Editing a nanobody against ATP synthase subunit delta

The target, ATP synthase subunit delta from Alphaproteobacteria: MAQNGSEGPLLAGVAGRYALALYELAHDQGQVDDVAKNLDAFDALYRESDDLRRLVRSPAYSAAEQTAAVGALLDRAGISGLAANFIKLTADNRRLFALPGMIRAYREKVRESKGIIRAEVRVAEKPSDAVIEDIKASLRDVAKSEIDLDLHIDPSLIGGIVVKMGSRMVDASLRTKLNSIRLAMREAR

The starting binder, a nanobody of 125 residues: QVQLVESGGGSVQAGGSLRLSCAASGYTLSTYAMGWFRQAPGKEREGVAALYERIEMEYYADSVKGRFTVSLDNAKNTVYLQMNSLKPEDTALYYCAATRDPFKPPTSASSYDYWGQGTQVTVSA

Predicted starting complex, target first:
């Protein structure tokens, strides 16, 4: 049985080394955003396709089989250039299983280069679009930076909002703003 | 500008060993993908081994797997090709090559931007 979501320090380390190598090359070539766009396109296919997830994660495929299959997919999807070369090399080097982590690590490098702060927000129920924008605005005010909001719905939460912003602790001013949003969420229609 | 100089070639009987060296000047080799290629008379240049230390990548042609080992000495800025259990068909001019783009096919000569002059390896029966 294939093990989905296998995560360890080695996998994180491998993903980071590949992502850094890709980022540095993309930066030298002025292609950072083009590569990000192409990796996001692949990631969307990965999230929507059981066959692609099986191809990426299964130990049953040889490197040659993975490379051939992923190459054909990239051609059909119109994903070319440095991102396509990178993906095919991960298959050749028997690292295709780590590709989702590599894409995540690459996005992190891009965010860091632009000063964008990732905020992971967990809420008990799905907020309206207006509430989502209020959350983003409050986080921008505290961080003094653009925010990439990663919203999770966790019905097990006992009310409120849980926020993690990079490795930073939530401070008192953020708590006050978030509490106001939490009250608005409970009272909104 | 990257300059690559191979050494360590020579003549050896079948079953013997040689270690090729490729010394670089200009840039730190750990930031490059490195390849070893060989060309026998009348044949196309073929990729034999490749190394990109930053992602721990090593490649070997099927014909040399288990017999050849590629390595990098960062302190000496030198890449090595250890060749064991040599066969007459390993006779060729061996080239060191380098590129800043490690994501191109590592066994394709067109992937590499910088080339050494080559060192001759001759394996007698």
């Amino acid at each position: 049985m294939a093990q989905n979501g296998s995560e360890g320090p080695l996998l994180a380390g491998v993903a980071g080394r590949y992502a850094l190598a890709l980022y540095e090359l993309a930066h030298d070539q002025g292609q950072v955003d083009d590569v990000a766009k192409n990796l996001d396109a692949f990631d969307a296919l990965y999230r929507e396709s059981d066959d692609l997830r099986r191809l990426v994660r299964s130990p049953a495929y040889s490197a040659a089989e993975q490379t051939a299959a992923v190459g054909a997919l990239l051609d059909r999807a119109g994903i070319s250039g440095l991102a396509a070369n990178f993906i095919k090399l991960t298959a050749d080097n028997r690292r295709l299983f780590a590709l989702p982590g590599m894409i995540r690590a690459y996005r992190e490098k891009v965010r860091e280069s632009k000063g964008i702060i990732r905020a992971e927000v967990r809420v008990a129920e799905k907020p309206s679009d207006a509430v989502i924008e209020d959350i983003k605005a409050s986080l921008r005010d505290v961080a003094k930076s653009e925010i990439d909001l990663d919203l999770h719905i966790d019905p097990s939460l006992i009310g409120g909002i849980v926020v993690k912003m990079g490795s930073r602790m939530v401070d008192a001013s953020l708590r006050t703003k978030l509490n106001s949003i939490r009250l608005a969420m409970r009272e909104a229609r | 500008q990257v300059q690559l100089v191979e050494s360590g070639g020579g003549s050896v009987q079948a079953g013997g060993s040689l270690r090729l060296s490729c010394a670089a000047s200009g840039y730190t080799l750990s930031t490059y993908a490195m390849g070893w290629f060989r060309q026998a008379p009348g044949k196309e240049r073929e990729g034999v081994a490749a190394l990109y230390e930053r992602i721990e990548m090593e490649y070997y042609a099927d014909s040399v797997k288990g017999r050849f080992t590629v390595s990098l000495d960062n302190a000496k800025n030198t890449v090595y090709l250890q060749m064991n259990s040599l066969k007459p068909e390993d006779t060729a001019l061996y080239y060191c090559a380098a590129t800043r783009d490690p994501f191109k096919p590592p066994t394709s000569a067109s992937s590499y931007d910088y080339w050494g002059q080559g060192t001759q390896v001759t394996v007698s029966a």

Residues are numbered sequentially along each chain, not by an antibody scheme. All structures and outcomes here are computational predictions, and none comes from an assay.

The site lies on target helices, where Tyr18, Ala21, Leu22, Leu25, Leu82, Phe86 and Leu89 form a largely hydrophobic surface among polar residues. From the binder's CDR3 loop, Phe103 packs against most of these, while Arg100 forms a salt bridge with target Asp28. In CDR2, Arg54 and Glu56 pair with target Glu24 and Arg17. Each round edits the incumbent, the best binder so far, which stays unless a variant beats it.

Round 1 tries p.Ile55Arg, and predicted affinity is far lower. Ile55 in CDR2 packs against target Arg17 and Tyr18, whereas the variant cannot be placed reliably. Arginine may spoil that fit and bring a repelling charge near Arg17.

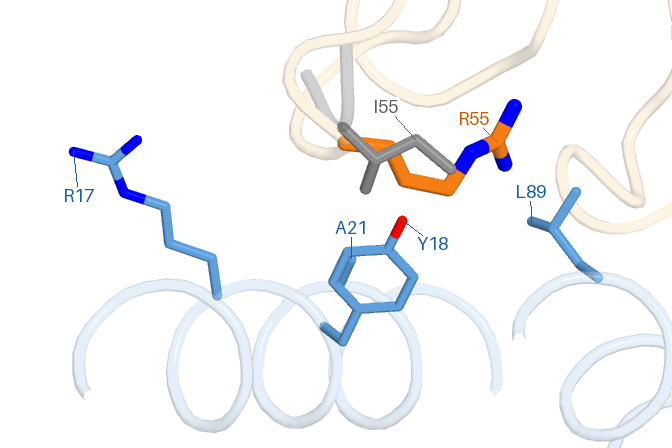
The p.Ile55Arg edit by target Arg17 and Tyr18, with the old side chain gray, the new one orange and target residues blue. Only one of the repeated predictions is pictured each time, with dashes for its possible hydrogen bonds; the text goes by what most predictions agree on, which may be fewer bonds.

Round 2 pairs p.Arg54Tyr with p.Phe103Tyr and gives a much poorer predicted binder. No dependable pose emerges. The first edit removes the charge that pairs with target Glu24, and the second adds a hydroxyl in hydrophobic surroundings. Either could be responsible.

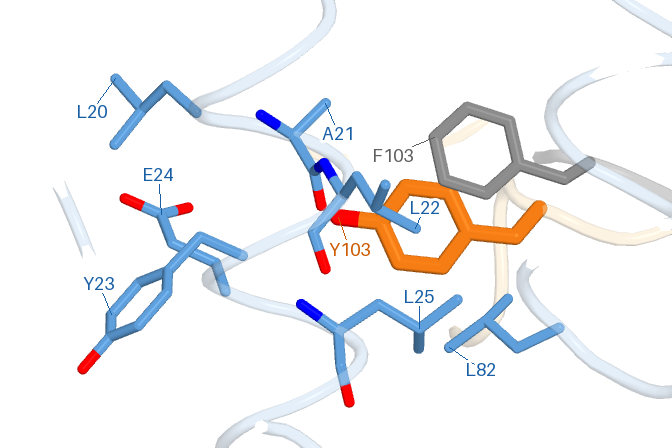
The p.Phe103Tyr edit near target Ala21, Leu22 and Leu25, with the variant overlaid on the earlier pose.

With p.Glu56Ile in round 3, predicted affinity is about the same. The salt bridge to target Arg17 gives way to packing against that residue, suggesting that nonpolar contact can stand in for the charge pair. The incumbent keeps Glu56.

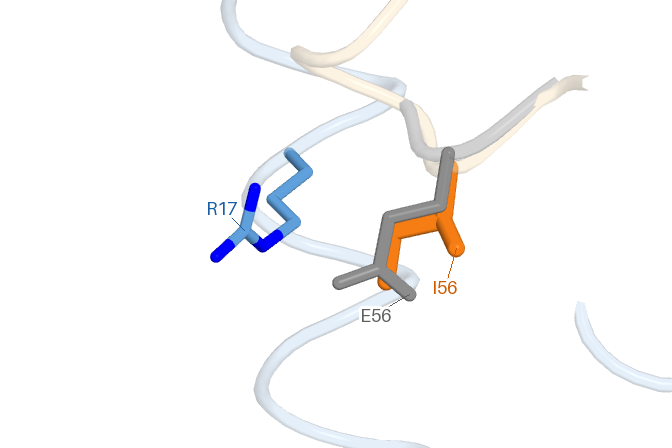
The p.Glu56Ile edit beside target Arg17.

In round 4, p.Ile55Pro underperforms badly in silico. The binding mode becomes uncertain. Proline is shorter than isoleucine and constrains the backbone, so it may disrupt the fit against target Arg17 and Tyr18.

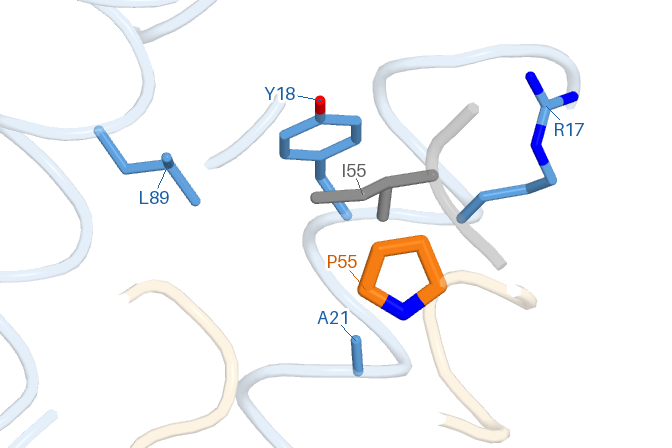
The p.Ile55Pro edit near target Arg17 and Tyr18.

Round 5 tries p.Met57Glu, which is a better predicted binder. Met57 in CDR2 packs against target Leu89 and Asn93. Glutamate gives up Leu89 but keeps Asn93, packs against and hydrogen-bonds to target Tyr18, and forms a salt bridge with target Arg95. Binder Tyr59 also gains a hydrogen bond to Asn93. The carboxylate seems to satisfy polar partners that methionine leaves unused, and this variant becomes the incumbent.

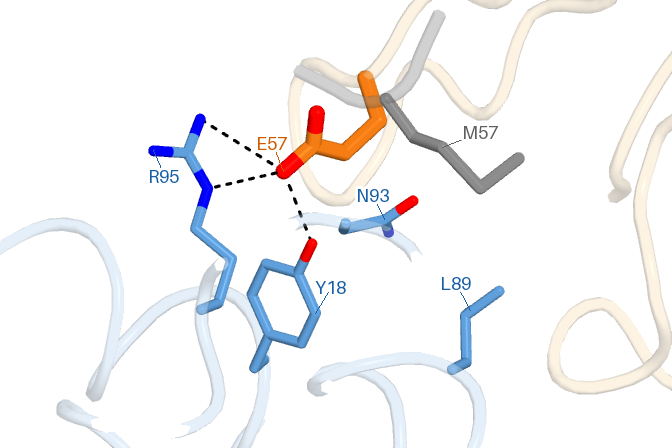
The p.Met57Glu edit among target Tyr18, Leu89, Asn93 and Arg95.

Round 6 combines p.Phe103Gly and p.Pro106Gly, and predicted affinity is much lower. Phe103 makes broad hydrophobic contact, while Pro106 only grazes target Leu89. Losing the ring and loosening CDR3 could both explain why the variant finds no convincing pose.

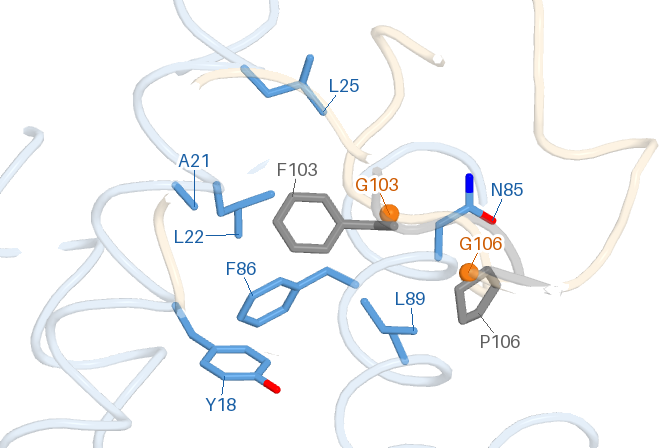
The p.Phe103Gly and p.Pro106Gly edits near target Leu25, Phe86 and Leu89, overlaid on the earlier pose.

In round 7, p.Arg54Lys with p.Glu57Lys underperforms in silico. Lys54 preserves the salt bridge to target Glu24. Lys57 still packs against target Asn93 but loses Tyr18 and Arg95. Charge reversal near Arg95 is the likelier cause, and new hydrogen bonds from CDR3 to target Gln29 and Asn85 do not make up the loss.

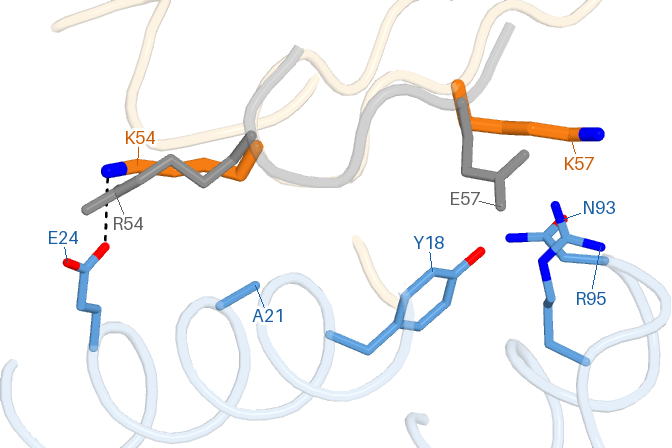
The p.Arg54Lys and p.Glu57Lys edits with target Tyr18, Glu24, Asn93 and Arg95.

Round 8 brings p.Tyr52Phe, p.Arg54Phe, p.Ile55Leu and p.Tyr59Asn, yielding a far poorer predicted binder. These CDR2 edits alter the side chains that meet target Ala21, Glu24, Tyr18 and Asn93, respectively. With no trustworthy pose, the cost cannot be assigned to any one of them.

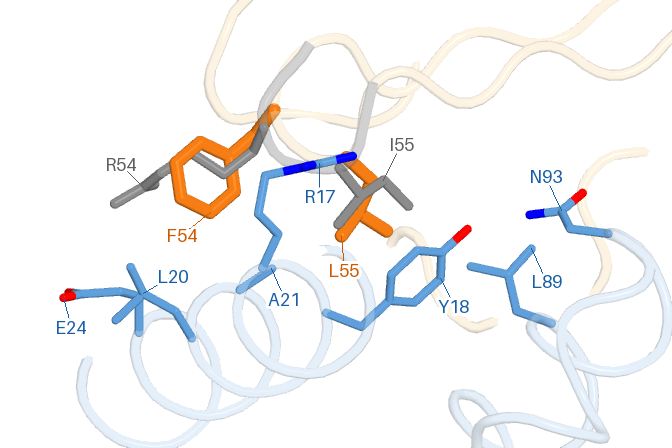
The p.Ile55Leu and p.Arg54Phe edits near target Tyr18, Ala21 and Glu24.

For p.Tyr52Trp with p.Asp101Glu in round 9, predicted affinity is lower. Tyr52 only brushes target Ala21, whereas tryptophan packs against Ala21 and Leu89. In CDR3, position 101 trades faint contact with target Leu25, Leu82 and Asn85 for faint contact with Gln29. These contacts do not explain the decline, but added packing evidently guarantees no gain.

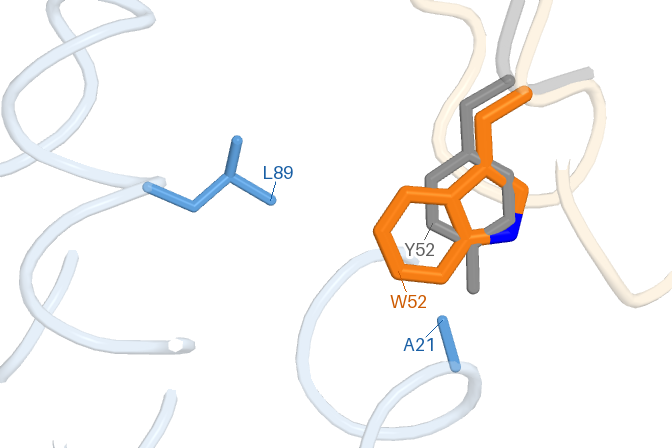
The p.Tyr52Trp edit beside target Ala21 and Leu89.

Round 10 tests p.Pro102Val with p.Phe103Tyr, which underperforms by a wide margin in silico. Pro102 and Phe103 both pack against target Leu25 in the incumbent, but the variant's placement is uncertain. Tyr103 has now appeared in two such variants, hinting that its hydroxyl is unwelcome, though neither isolates it.

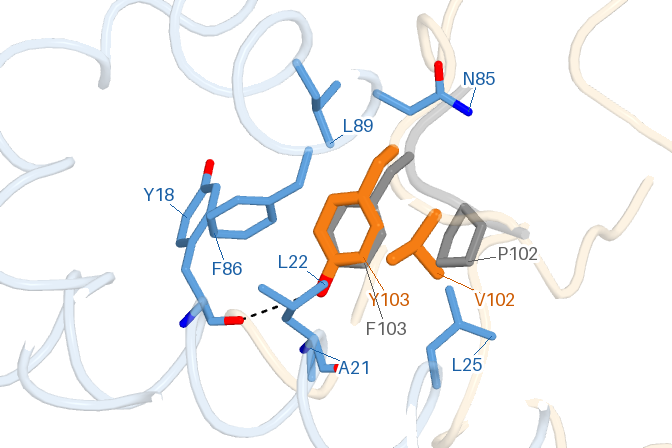
The p.Phe103Tyr and p.Pro102Val edits near target Leu25, Phe86 and Leu89.

Round 11 combines p.Arg54Lys, p.Asp101Asn, p.Pro102Ile and p.Lys104Asn, and predicted affinity is higher. Lys54 keeps the salt bridge to target Glu24. Where Asp101 and Lys104 made only glancing contact, Asn101 hydrogen-bonds to target Gln29 and Asn104 to target Asn85. Ile102 touches target Leu25 more lightly than proline did, while binder Tyr52 and Pro106 now pack against target Leu89. Neutral amides can both donate and accept hydrogen bonds, which plausibly suits these partners, but no single edit can take the credit. All four enter the incumbent.

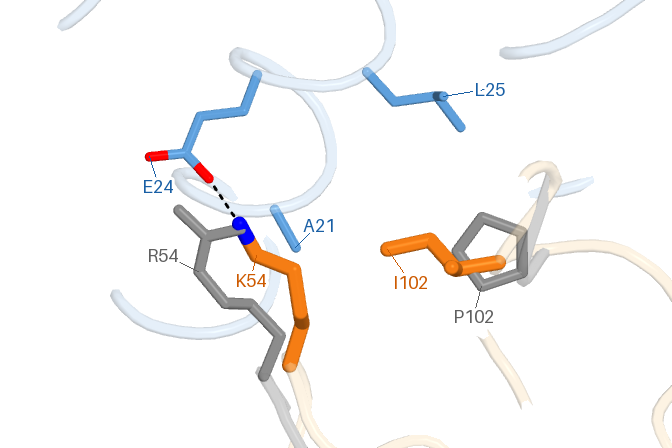
The p.Arg54Lys and p.Pro102Ile edits with target Ala21, Glu24 and Leu25.

In round 12, p.Asn101Pro is a much poorer predicted binder. The hydrogen bond to target Gln29 disappears, leaving slight contact with Leu25. Binder Asn104 loses its bond to target Asn85, which now meets the backbone of binder Ile102, and Pro106 stops packing against target Leu89. This spread of effects suggests that proline reshapes CDR3.

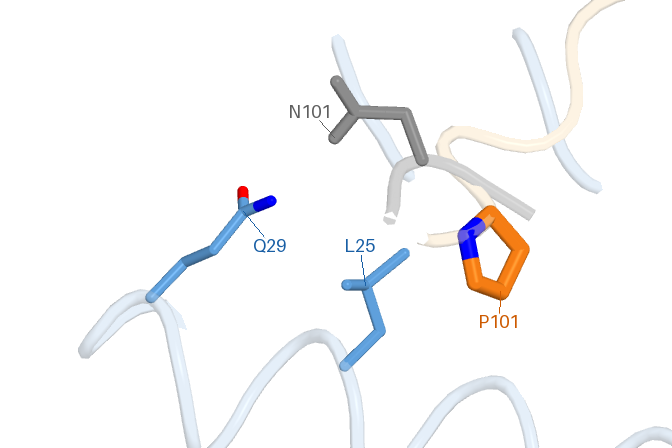
The p.Asn101Pro edit near target Leu25 and Gln29.

Round 13 makes p.Lys54Ala, p.Glu56Asp, p.Glu57Ala and p.Glu58Thr, and the variant underperforms in silico. The shorter side chains at 54, 56 and 57 lose their salt bridges to target Glu24, Arg17 and Arg95, and the hydrogen bond to target Tyr18 goes too. Position 58 has no stable contact either way. Together, the CDR2 polar contacts appear to matter.

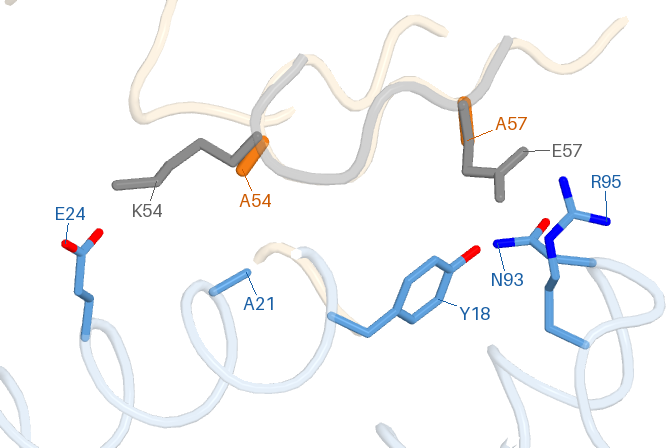
The p.Glu57Ala and p.Lys54Ala edits with target Tyr18, Glu24 and Arg95.

With p.Ile55Met, p.Glu57Gln, p.Asn101Ser and p.Phe103Met in round 14, predicted affinity is far lower. The edits look mild, yet they change the shape facing target Tyr18, neutralize the partner of Arg95, shorten the reach to Gln29 and remove the central aromatic ring. No reliable pose remains to help separate these effects.

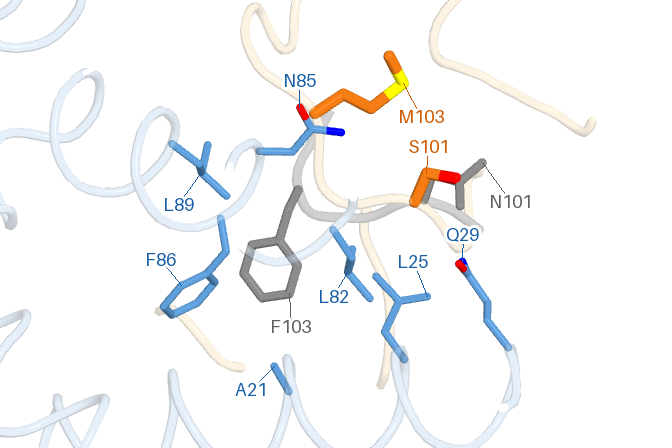
The p.Phe103Met and p.Asn101Ser edits near target Leu25, Gln29 and Phe86.

Round 15 pairs p.Glu57Ile with p.Asn104Arg, giving a poorer predicted binder. Ile57 packs against target Leu89, as methionine did, but gives up Tyr18, Asn93 and Arg95. Arg104 loses the hydrogen bond to target Asn85, and binder Tyr59 loses its bond to Asn93. A new backbone bond from binder Ile55 to Tyr18 apparently cannot compensate.

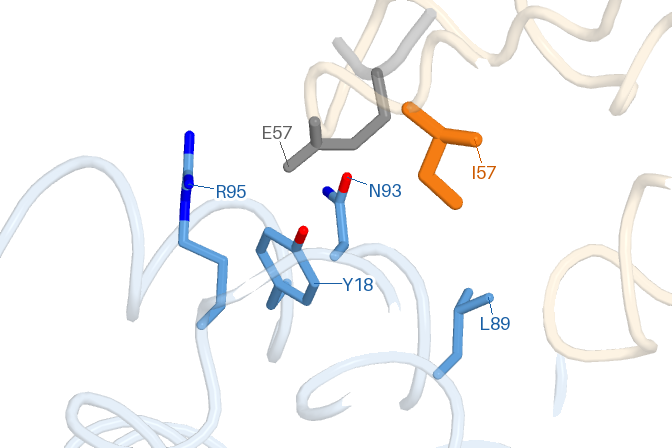
The p.Glu57Ile edit among target Tyr18, Leu89, Asn93 and Arg95.

In round 16, p.Tyr52Val with p.Arg100Lys outperforms the incumbent in silico. Val52 gives up tyrosine's packing against target Leu89, and Lys100 loses the salt bridge to target Asp28, only skimming Leu25. The contacts offer no explanation for the gain, though they show that this design can spare both interactions. Both edits carry forward.

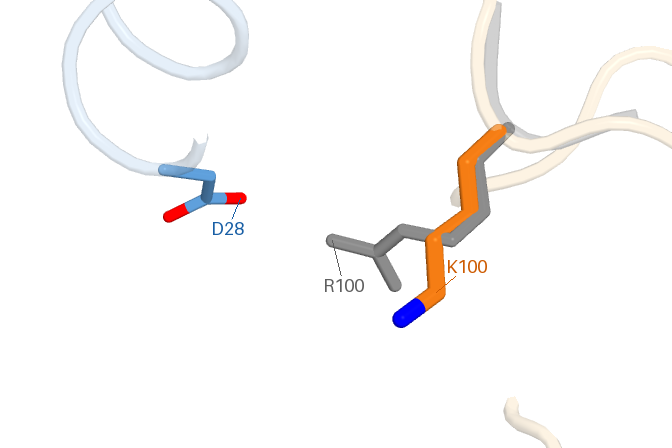
The p.Arg100Lys edit near target Asp28.

Round 17 tries p.Phe103Leu with p.Asn104His, and predicted affinity is much lower. Leucine packs against target Leu25, Leu82 and Phe86 but loses the ring's contacts with Ala21, Leu22, Asn85 and Leu89. His104 makes no hydrogen bond to Asn85. The binder's Asn101 also loses its bond to target Gln29, and Pro106 its packing on Leu89. Leucine may be too small to seat the loop, although histidine could share the blame.

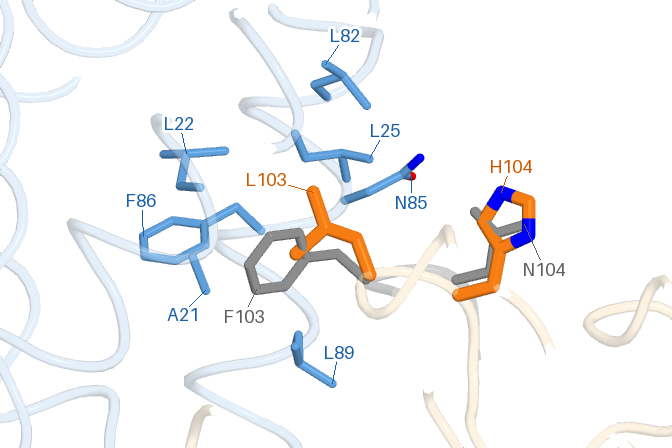
The p.Phe103Leu and p.Asn104His edits with target Leu25, Asn85, Phe86 and Leu89.

The best design is the round 16 variant, a far better predicted binder than the start, with a confidently modelled interface. It carries p.Tyr52Val, p.Arg54Lys, p.Met57Glu, p.Arg100Lys, p.Asp101Asn, p.Pro102Ile and p.Lys104Asn.

Its sequence: QVQLVESGGGSVQAGGSLRLSCAASGYTLSTYAMGWFRQAPGKEREGVAALVEKIEEEYYADSVKGRFTVSLDNAKNTVYLQMNSLKPEDTALYYCAATKNIFNPPTSASSYDYWGQGTQVTVSA

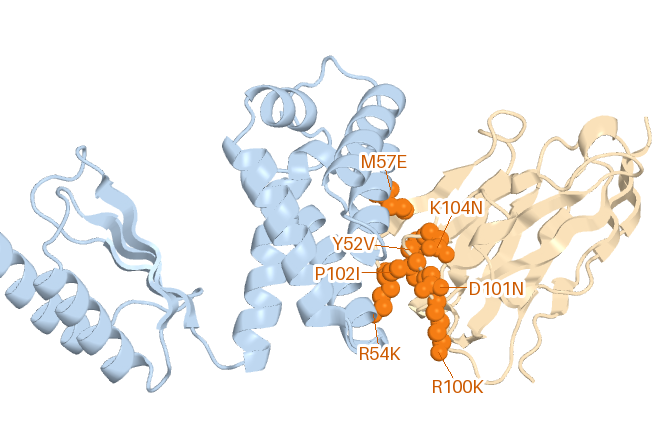
The final complex, with the target pale blue, the binder pale orange and side chains that differ from the start as orange spheres.

Against this target, the predictions favor a hydrophobic center with matched polar contacts around it. Binder Phe103 covers the surface around target Leu22, Leu25, Phe86 and Leu89. Every variant replacing it fares far worse, though always alongside other edits. Ile55 against target Tyr18 also appears important.

Around that center, the clearest gain comes from glutamate at binder position 57, reaching target Tyr18 and Arg95. The favored design also has a positive residue at 54 for target Glu24, Tyr59 for target Asn93, and asparagines at 101 and 104 for target Gln29 and Asn85. The salt bridges to target Arg17 and Asp28 seem negotiable, and binder position 52 needs no bulky side chain. The predictions argue against arginine at 55, proline at 55 or 101, and, less directly, giving up the negative charge at 57.